# Reshaping an antibody Fv against UPF0235 protein FD168_329

The target, UPF0235 protein FD168_329: MAFLSSLPDGRSLLAVYVQPRASRNGLICIYDQAVKVALTSPPVDDAANKALVVFFSSFFKIPRQQVILHRGQQSRRKQVIISGLSEEVIRAKILEEIADRDAGHNT

The starting Fv: VH: QVQLVESGGGVVQPGGSLRLSCAASGFTFRNYASHWVRQVPGKGLEWVAIIFSRGRLKYYADSVQGRFTISRDNSKKTLFLRMNSLRAEDTAVYYCAKDNGYTAAADYWGQGTLVTVSS VL: DIQMTQSPSTLSASVGDRVTITCRASQGISNHLAWYQQKPGKAPKLLIYKASTLESGVPSRFSGSGSGTEFTLTITSLQPEDFATYYCQQYNTRYTFGQGTKVEIK

The two are predicted to dock like this:
């Protein structure tokens, strides 16, 4: 499975590709086996990392402590651990959001 | 008050078809995933299917994959289960249930509707 | 699929007893486990989700613990209304119930 997998303990590992300096935050698409996320933050590593944690905390409606930047602190390709939601819920919310964005942009 | 009411159960021959309905009220139906869960009388619970809030993503238990179809009409606040190629082992009480959102546990259940598959 | 094994299958107890039911997952499920109570002729009732969080309106004598593969439901002082069948359910990857534990009057 491209963008989402399970760790041995059952926590979810999310592959993310960050596009900084966007006009607004949002999930864009599945890109090269990752979820492409647009962020308004500048491309400075710390700012983008903090913005990504805030973005997923808000998107999933979970505390920031349940969003852990696991790898890729210095890269546009990041690995994020999500706690407190099942893999099925995470997949569904991501895929439905991308589908809604595509429907809204096809006019 | 959250309420879920199943209907459409009955007696059907093996190989037959049946369509169950579940009417939802007392919550914003379109915001939640919905489940079907079944129980053979006197036996345990078996998860059957889930449909996510917008109706695009669906999963089925292996025992019903390819024979059952879950669907929803958000404007009418109704959940459906179309059952084809029914078998004796599909005999059960069928419950619809509301997912509680991010935790994915079923927090409200209907009273159930009985499906009997016999010749 | 993730298999859920409950023990015991049947448990005899008296009012006031401490009751413990266990549930084992065939692979790690984090804390994505729920406990349900079911009385004859009734739909299941959610007691606990996220392994240890009590659903609103559930008495505090119920508690849940565990993560990963091993989970317990505890009733600290069994009441007459607690004689029922209890199910665990994983919701990490797909959805699977345990076979149930019937708690009966001794």
């Amino acid at each position: 499975m491209a963008f989402l997998s399970s760790l041995p303990d059952g926590r979810s590992l999310l592959a993310v590709y960050v596009q900084p300096r966007a006009s607004r935050n949002g999930l864009i698409c599945i890109y090269d086996q990752a979820v492409k996320v647009a962020l308004t933050s500048p491309p400075v590593d710390d700012a983008a990392n903090k913005a990504l944690v805030v973005f997923f905390s808000s998107f999933f409606k979970i505390p920031r402590q349940q969003v852990i930047l696991h790898r890729g602190q210095q890269s546009r390709r990041k690995q994020v651990i999500i706690s407190g939601l099942s893999e099925e819920v995470i997949r569904a919310k991501i895929l439905e959001e991308i589908a809604d964005r595509d429907a809204g942009h096809n006019t | 008050q959250v309420q879920l009411v199943e209907s459409g159960g009955g007696v059907v021959q093996p190989g037959g078809s049946l369509r169950l309905s579940c009417a939802a009220s007392g919550f914003t139906f379109r915001n939640y995933a919905s489940h079907w869960v079944r129980q053979v009388p006197g036996k345990g619970l078996e998860w059957v299917a889930i449909i996510f809030s917008r109706g695009r993503l669906k999963y089925y238990a292996d025992s019903v994959q390819g024979r059952f179809t879950i669907s929803r009409d958000n404007s009418k606040k109704t959940l459906f289960l179309r059952m084809n190629s029914l078998r004796a082992e599909d005999t059960a009480v069928y419950y619809c249930a509301k997912d509680n959102g991010y935790t994915a546990a079923a927090d409200y259940w209907g009273q159930g509707t009985l499906v009997t598959v016999s010749s | 699929d993730i298999q859920m094994t409950q023990s015991p299958s049947t448990l005899s107890a008296s009012v006031g007893d401490r009751v413990t039911i266990t549930c084992r997952a065939s692979q790690g499920i984090s804390n994505h486990l729920a406990w349900y109570q079911q009385k004859p002729g009734k739909a299941p009732k959610l007691l606990i989700y996220k392994a240890s969080t009590l659903e609103s309106g559930v008495p505090s004598r119920f508690s849940g613990s565990g993560s990963g593969t091993e989970f317990t439901l505890t009733i600290t002082s069994l009441q007459p209304e607690d004689f029922a069948t209890y199910y665990c359910q994983q919701y990490n990857t797909r959805y699977t119930f345990g076979q149930g534990t019937k708690v009966e009057i001794k």

The site is a helical stretch of the target, roughly E87 to D100, together with the loop leading into it and a second loop at D9 and G10. Heavy-chain CDR-H2 lies against the helix, with F52 and L57 on target A92, and R54 and R56 forming salt bridges to target D100. The light chain covers the loops and the start of the helix, largely through hydrogen bonds involving backbone atoms.

Numbering is sequential along each chain. Structures and binding outcomes alike are computed predictions, not measurements.

## Heavy-chain S53→Y + R56→V

This pair is predicted to favor binding and becomes the running best. Heavy-chain S53 only grazes target E96, whereas tyrosine rests against both K93 and E96, whose methylene groups offer a ring some nonpolar surface. At heavy-chain 56, valine gives up arginine's contacts with target A99 and D100 for packing and a backbone hydrogen bond to E96. The light chain loses hydrogen bonds to target D9 and S86. Neither change can be credited alone.

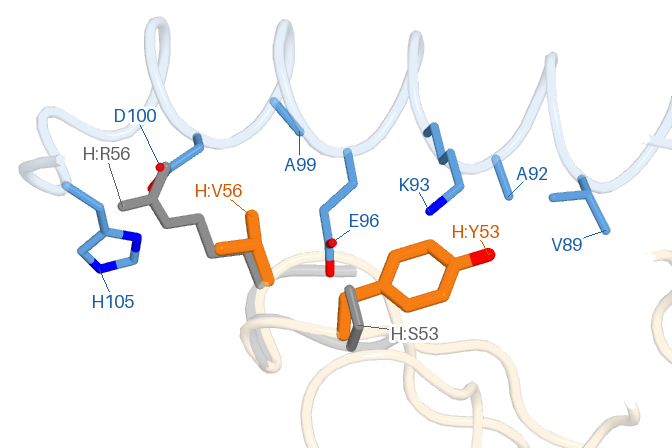
Heavy-chain S53→Y + R56→V near target K93, E96 and D100, with old side chains in gray, new ones in orange and target residues in blue. Only one of the repeated predictions is pictured each time, with dashes for its possible hydrogen bonds; the discussion ignores those that don't recur across predictions.

## Heavy-chain A104→Y + light-chain Y91→V

The prediction is a weaker binder, so both changes are dropped. Heavy-chain A104 just reaches target V89, while tyrosine lies against E88 and hydrogen-bonds to its backbone. However, light-chain 91 loses its faint contact with target E88, and heavy-chain Y53 comes off target E96. The added bulk may disturb neighboring packing.

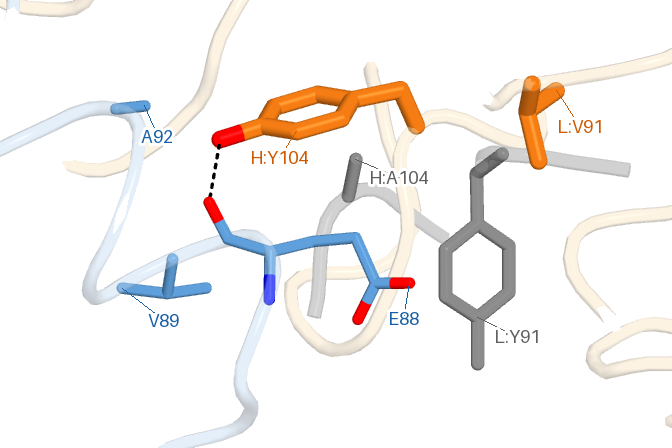
Heavy-chain A104→Y + light-chain Y91→V beside target E88, V89 and A92.

## Heavy-chain T103→Y

The Fv with T103→Y is a far weaker predicted hit than the running best. Threonine sits against target S86; with tyrosine, the complex has no reliable modelled arrangement. The ring may be too large for that spot.

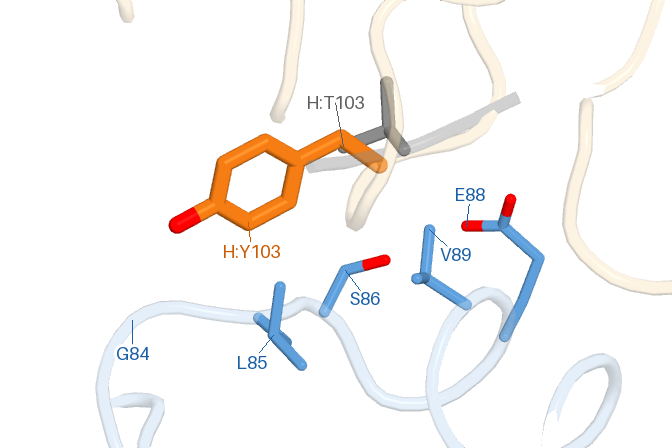
Heavy-chain T103→Y, superposed on the earlier pose, near target L85, S86 and V89.

## Heavy-chain Y53→D

When Y53→D enters the running best, predicted binding declines sharply. The ring lying on target K93 and E96 is gone, and the Fv can no longer be placed with confidence. Aspartate probably supplies too little packing surface while bringing negative charge toward E96.

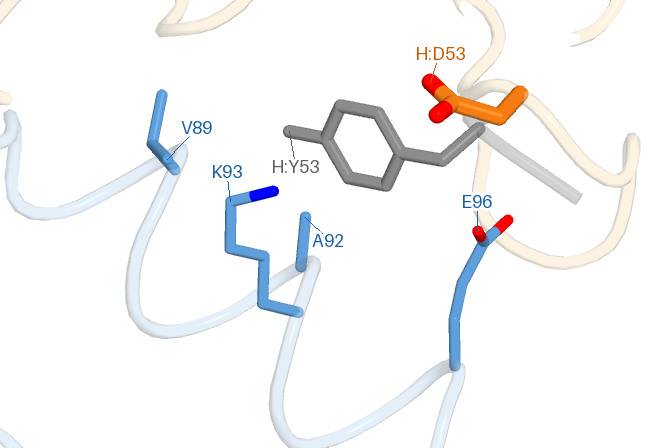
Heavy-chain Y53→D with target A92, K93 and E96.

## Heavy-chain Y53→M + Y102→V

This combination is computed to be strongly unfavorable for binding. Beforehand, heavy-chain Y53 contacts target K93 and E96, and heavy-chain Y102 shares a backbone hydrogen bond with target S86. Afterward the pose is too uncertain to read. Flexible methionine may be a poor substitute for the ring at 53, but the two effects cannot be separated.

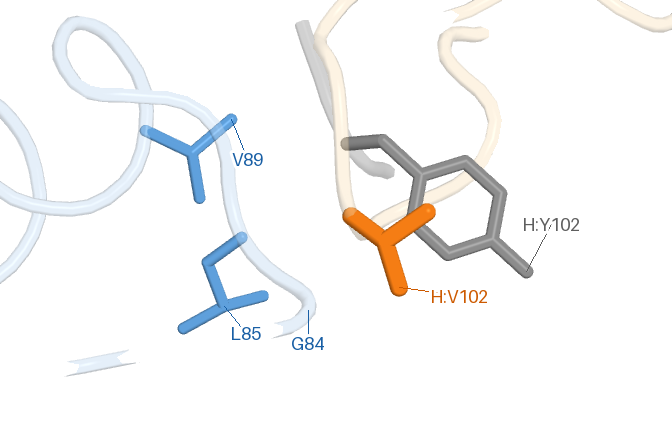
Heavy-chain Y102→V next to target G84, L85 and V89.

## Heavy-chain F52→R

F52→R is expected to make a much worse binder. Phenylalanine covers target A92, a small nonpolar patch on a heavily charged helix. Arginine yields no dependable pose, plausibly because its charge is costly to bury there.

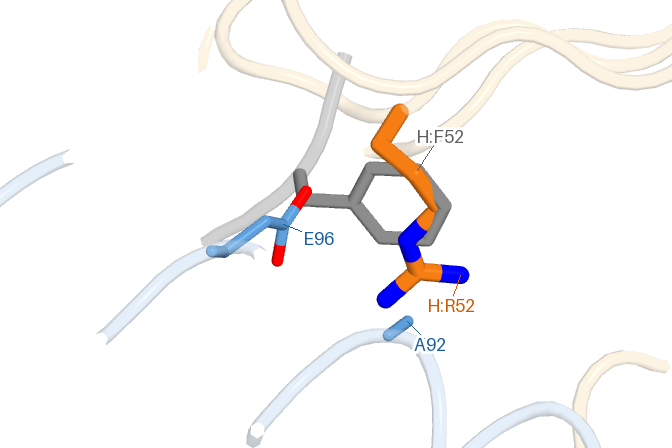
Heavy-chain F52→R facing target A92 and E96.

## Heavy-chain G55→V + Y102→F

This variant is modelled as a weaker hit than the running best. Heavy-chain 55 still only brushes target E96, and heavy-chain F102 keeps the backbone bond to target S86. Heavy-chain Y53 even gains a backbone hydrogen bond to target E96, and light-chain H32 gains packing on target S86, so the contacts do not explain the decline. Valine might restrict a loop conformation that glycine allows.

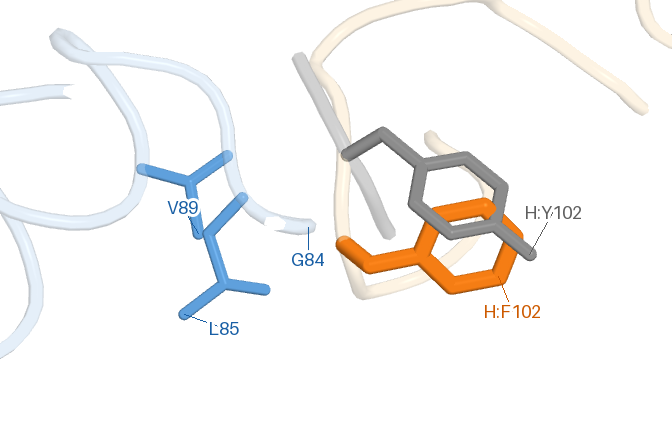
Heavy-chain Y102→F alongside target G84, L85 and V89.

## Heavy-chain F52→I

With F52→I in the running best, predicted binding falls steeply. The ring over target A92 is removed, and again no trustworthy pose emerges. Since both isoleucine and arginine fare badly, the position seems to need phenylalanine's size and flat shape, beyond simple hydrophobicity.

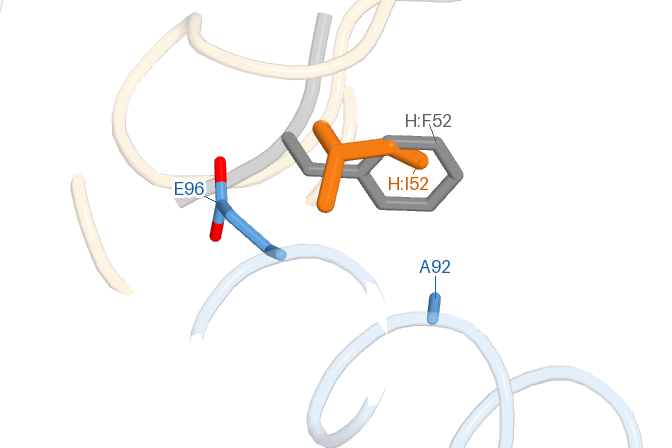
Heavy-chain F52→I opposite target A92 and E96.

## Heavy-chain L57→V

L57→V is predicted to help binding and is carried forward. Leucine contacts target A92 and L95. Valine keeps both and adds packing and a backbone hydrogen bond to target E96. The shorter side chain probably lets the loop settle closer to the helix while still covering its nonpolar patch.

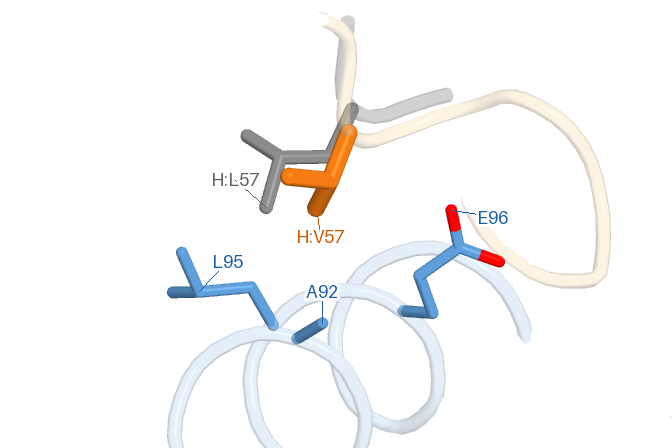
Heavy-chain L57→V, overlaid in the new pose, with target A92, L95 and E96.

## Heavy-chain Y53→I + V57→D

Here the prediction is a far poorer binder. In the running best, these heavy-chain residues together cover target A92, K93, L95 and E96; the variant has no well-defined placement. Aspartate would face nonpolar side chains and an acid, and isoleucine lacks the ring at 53. Either change could be responsible.

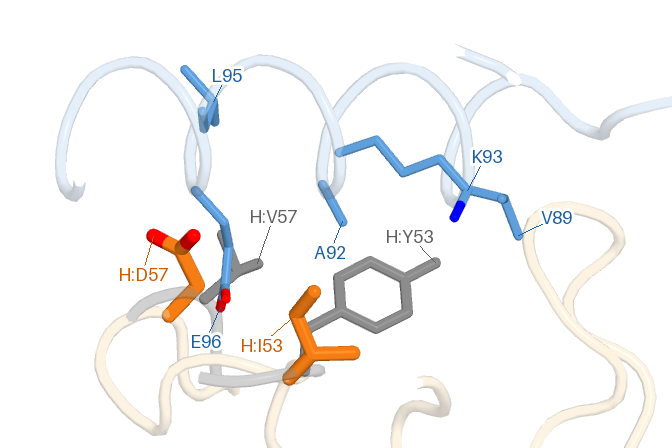
Heavy-chain Y53→I + V57→D, superposed on the earlier pose, by target A92, K93, L95 and E96.

## Light-chain S30→A + T93→N

The Fv with this pair is a stronger predicted hit and takes over as the running best. Light-chain S30 hydrogen-bonds to the backbone of target L7 and G10; alanine instead nestles against G10 and R11 and bonds backbone to backbone with D9. Light-chain T93 has no stable contact, but asparagine's longer polar side chain comes with a hydrogen bond to target E87.

Elsewhere, light-chain H32 engages target L85 and heavy-chain F52 picks up target V89, while heavy-chain Y102 loses contacts with target L85 and S86. The gain may reflect this wider resettling as much as either change.

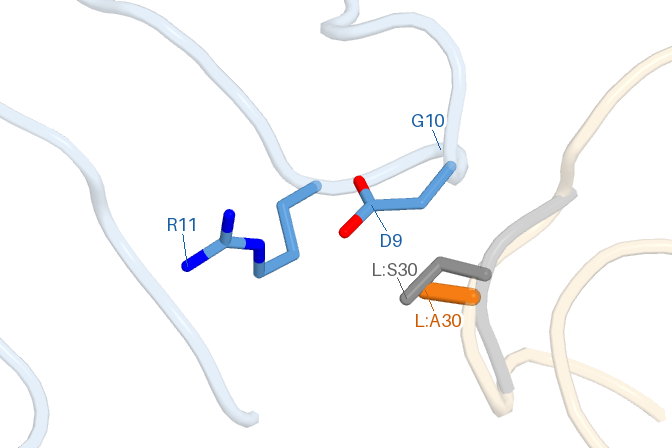
Light-chain S30→A, overlaid in the new pose, beside target D9, G10 and R11.

## Heavy-chain V56→D

When V56→D is introduced, computed binding drops a long way. Aspartate keeps the backbone hydrogen bond and packing with target E96, but loses A99 and puts its carboxylate close to that of E96. Repulsion is the likely cause, and a new backbone bond from heavy-chain G55 to the same glutamate does not make up for it.

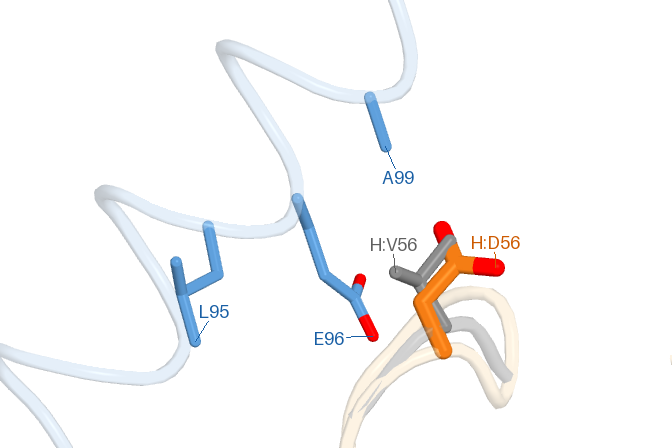
Heavy-chain V56→D among target L95, E96 and A99.

## Heavy-chain Y59→L

Y59→L is modelled as favorable for binding and joins the running best. By this stage tyrosine only skims target E88 and R91, whereas leucine sits properly against E88. The smaller aliphatic side chain may fit better along the glutamate's nonpolar stem.

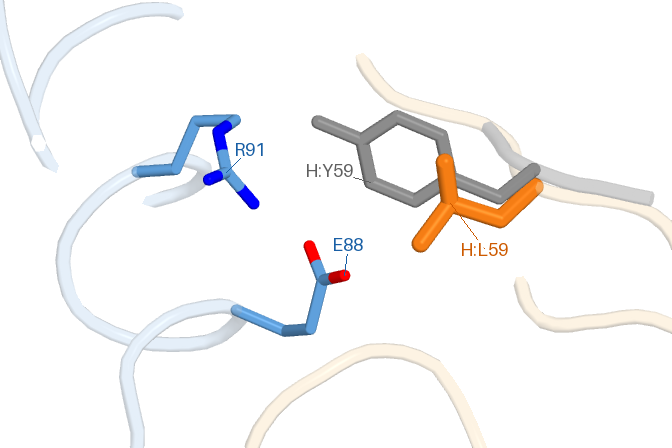
Heavy-chain Y59→L with target E88 and R91.

## Light-chain G28→N + I29→L

The expected result is a worse binder. The original residues lightly touch the target loop around D9 and G10, and neither replacement holds a contact. Light-chain A30 loses its bond to target D9, and heavy-chain V57 and L59 lose packing on target L95 and E88, respectively. Gains elsewhere, including a salt bridge from heavy-chain R54 to target E97, do not compensate. Reshaping CDR-L1 may shift the whole Fv.

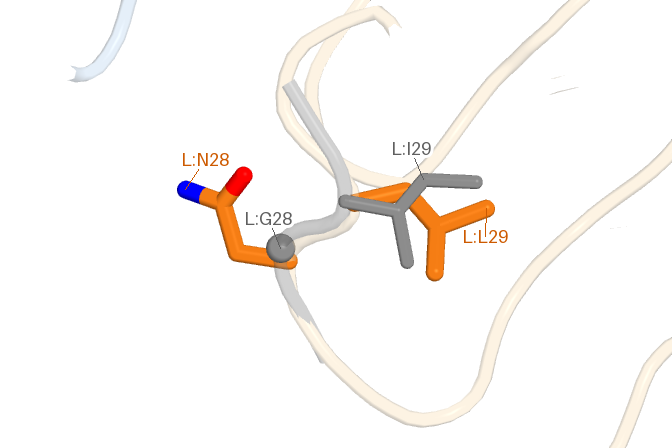
Light-chain G28→N + I29→L, overlaid in the new pose, with no target residue near enough to draw.

## Heavy-chain L59→V + light-chain G28→D

This variant is a much weaker predicted hit than the running best. Heavy-chain V59 appears too short to keep leucine's contact with target E88. Light-chain D28 loses glycine's glancing contact with target P8 to G10, while light-chain A30 comes away from target D9 and R11. Both chains lose contacts, so neither change can be singled out.

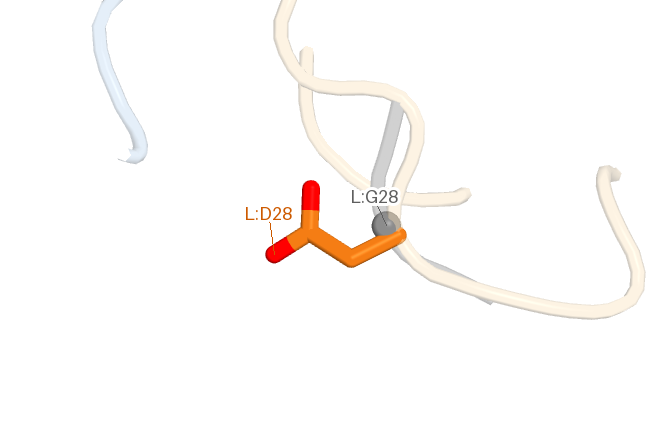
Light-chain G28→D, overlaid in the new pose, with no target residue within drawing range.

## Light-chain N93→G

Once N93→G is made in the running best, predicted binding declines. Glycine loses the hydrogen bond to target E87 and merely grazes E88. Heavy-chain F52 and L59 and light-chain A30 also lose contacts, which suggests that the asparagine helps hold both chains in register.

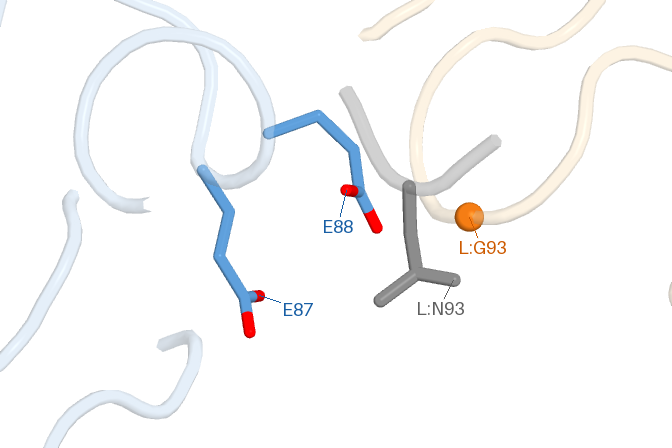
Light-chain N93→G near target E87 and E88.

## Heavy-chain Y102→E

Y102→E is predicted to be about neutral for binding and is not kept. Tyrosine now lies against target K61 and L85, while glutamate makes only marginal contact with L85 and V89. The ring's packing apparently contributes little. That casts suspicion on heavy-chain Y53→M and G55→V in the earlier pairs involving this position, although the background has since changed.

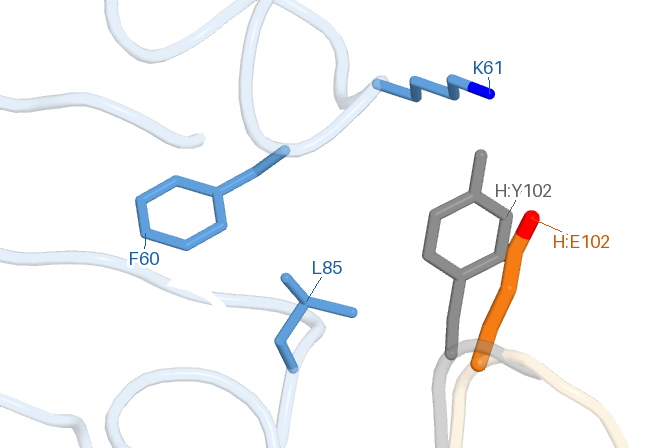
Heavy-chain Y102→E beside target F60, K61 and L85.

## The resulting Fv and what the target wants

The best design overall: VH: QVQLVESGGGVVQPGGSLRLSCAASGFTFRNYASHWVRQVPGKGLEWVAIIFYRGVVKLYADSVQGRFTISRDNSKKTLFLRMNSLRAEDTAVYYCAKDNGYTAAADYWGQGTLVTVSS VL: DIQMTQSPSTLSASVGDRVTITCRASQGIANHLAWYQQKPGKAPKLLIYKASTLESGVPSRFSGSGSGTEFTLTITSLQPEDFATYYCQQYNNRYTFGQGTKVEIK

It carries heavy-chain S53→Y + R56→V + L57→V + Y59→L and light-chain S30→A + T93→N. It is predicted to bind far better than the starting Fv, with a confidently modelled interface.

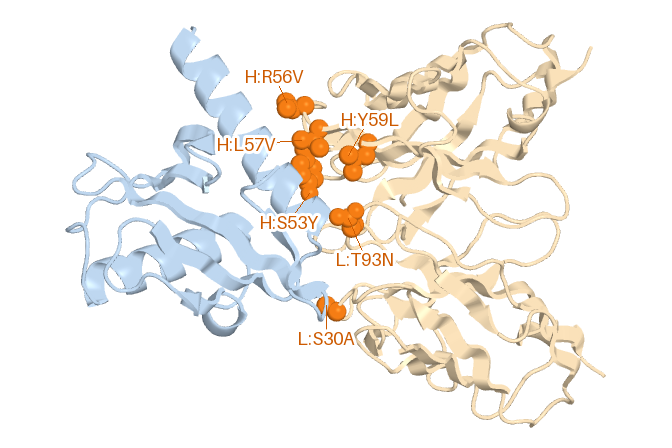
The final complex, with the target in pale blue, the Fv in pale orange and side chains that differ from the start as orange spheres.

On the heavy chain, the predictions favor a CDR-H2 that fits closely against the target helix. That means aromatic rings at 52 and 53 around target A92, compact nonpolar side chains at 56 and 57, and leucine at 59 against target E88. The backbone of heavy-chain 54 to 57 hydrogen-bonds to target E96, and heavy-chain R54 pairs with target D100.

On the light chain, they favor a small residue at 30 against the target's D9 loop and asparagine at 93 bonding to target E87. Light-chain H32, Y91, N92 and R94 add hydrogen bonds along target L85 to E88.

The predictions argue against acids at heavy-chain 53 and 56, and perhaps 57, against removing the ring at 52 or 53, and against a bulky ring at heavy-chain 103. Heavy-chain G55 and A104 and light-chain G28, I29 and Y91 also look best left alone, though that evidence comes only from paired changes.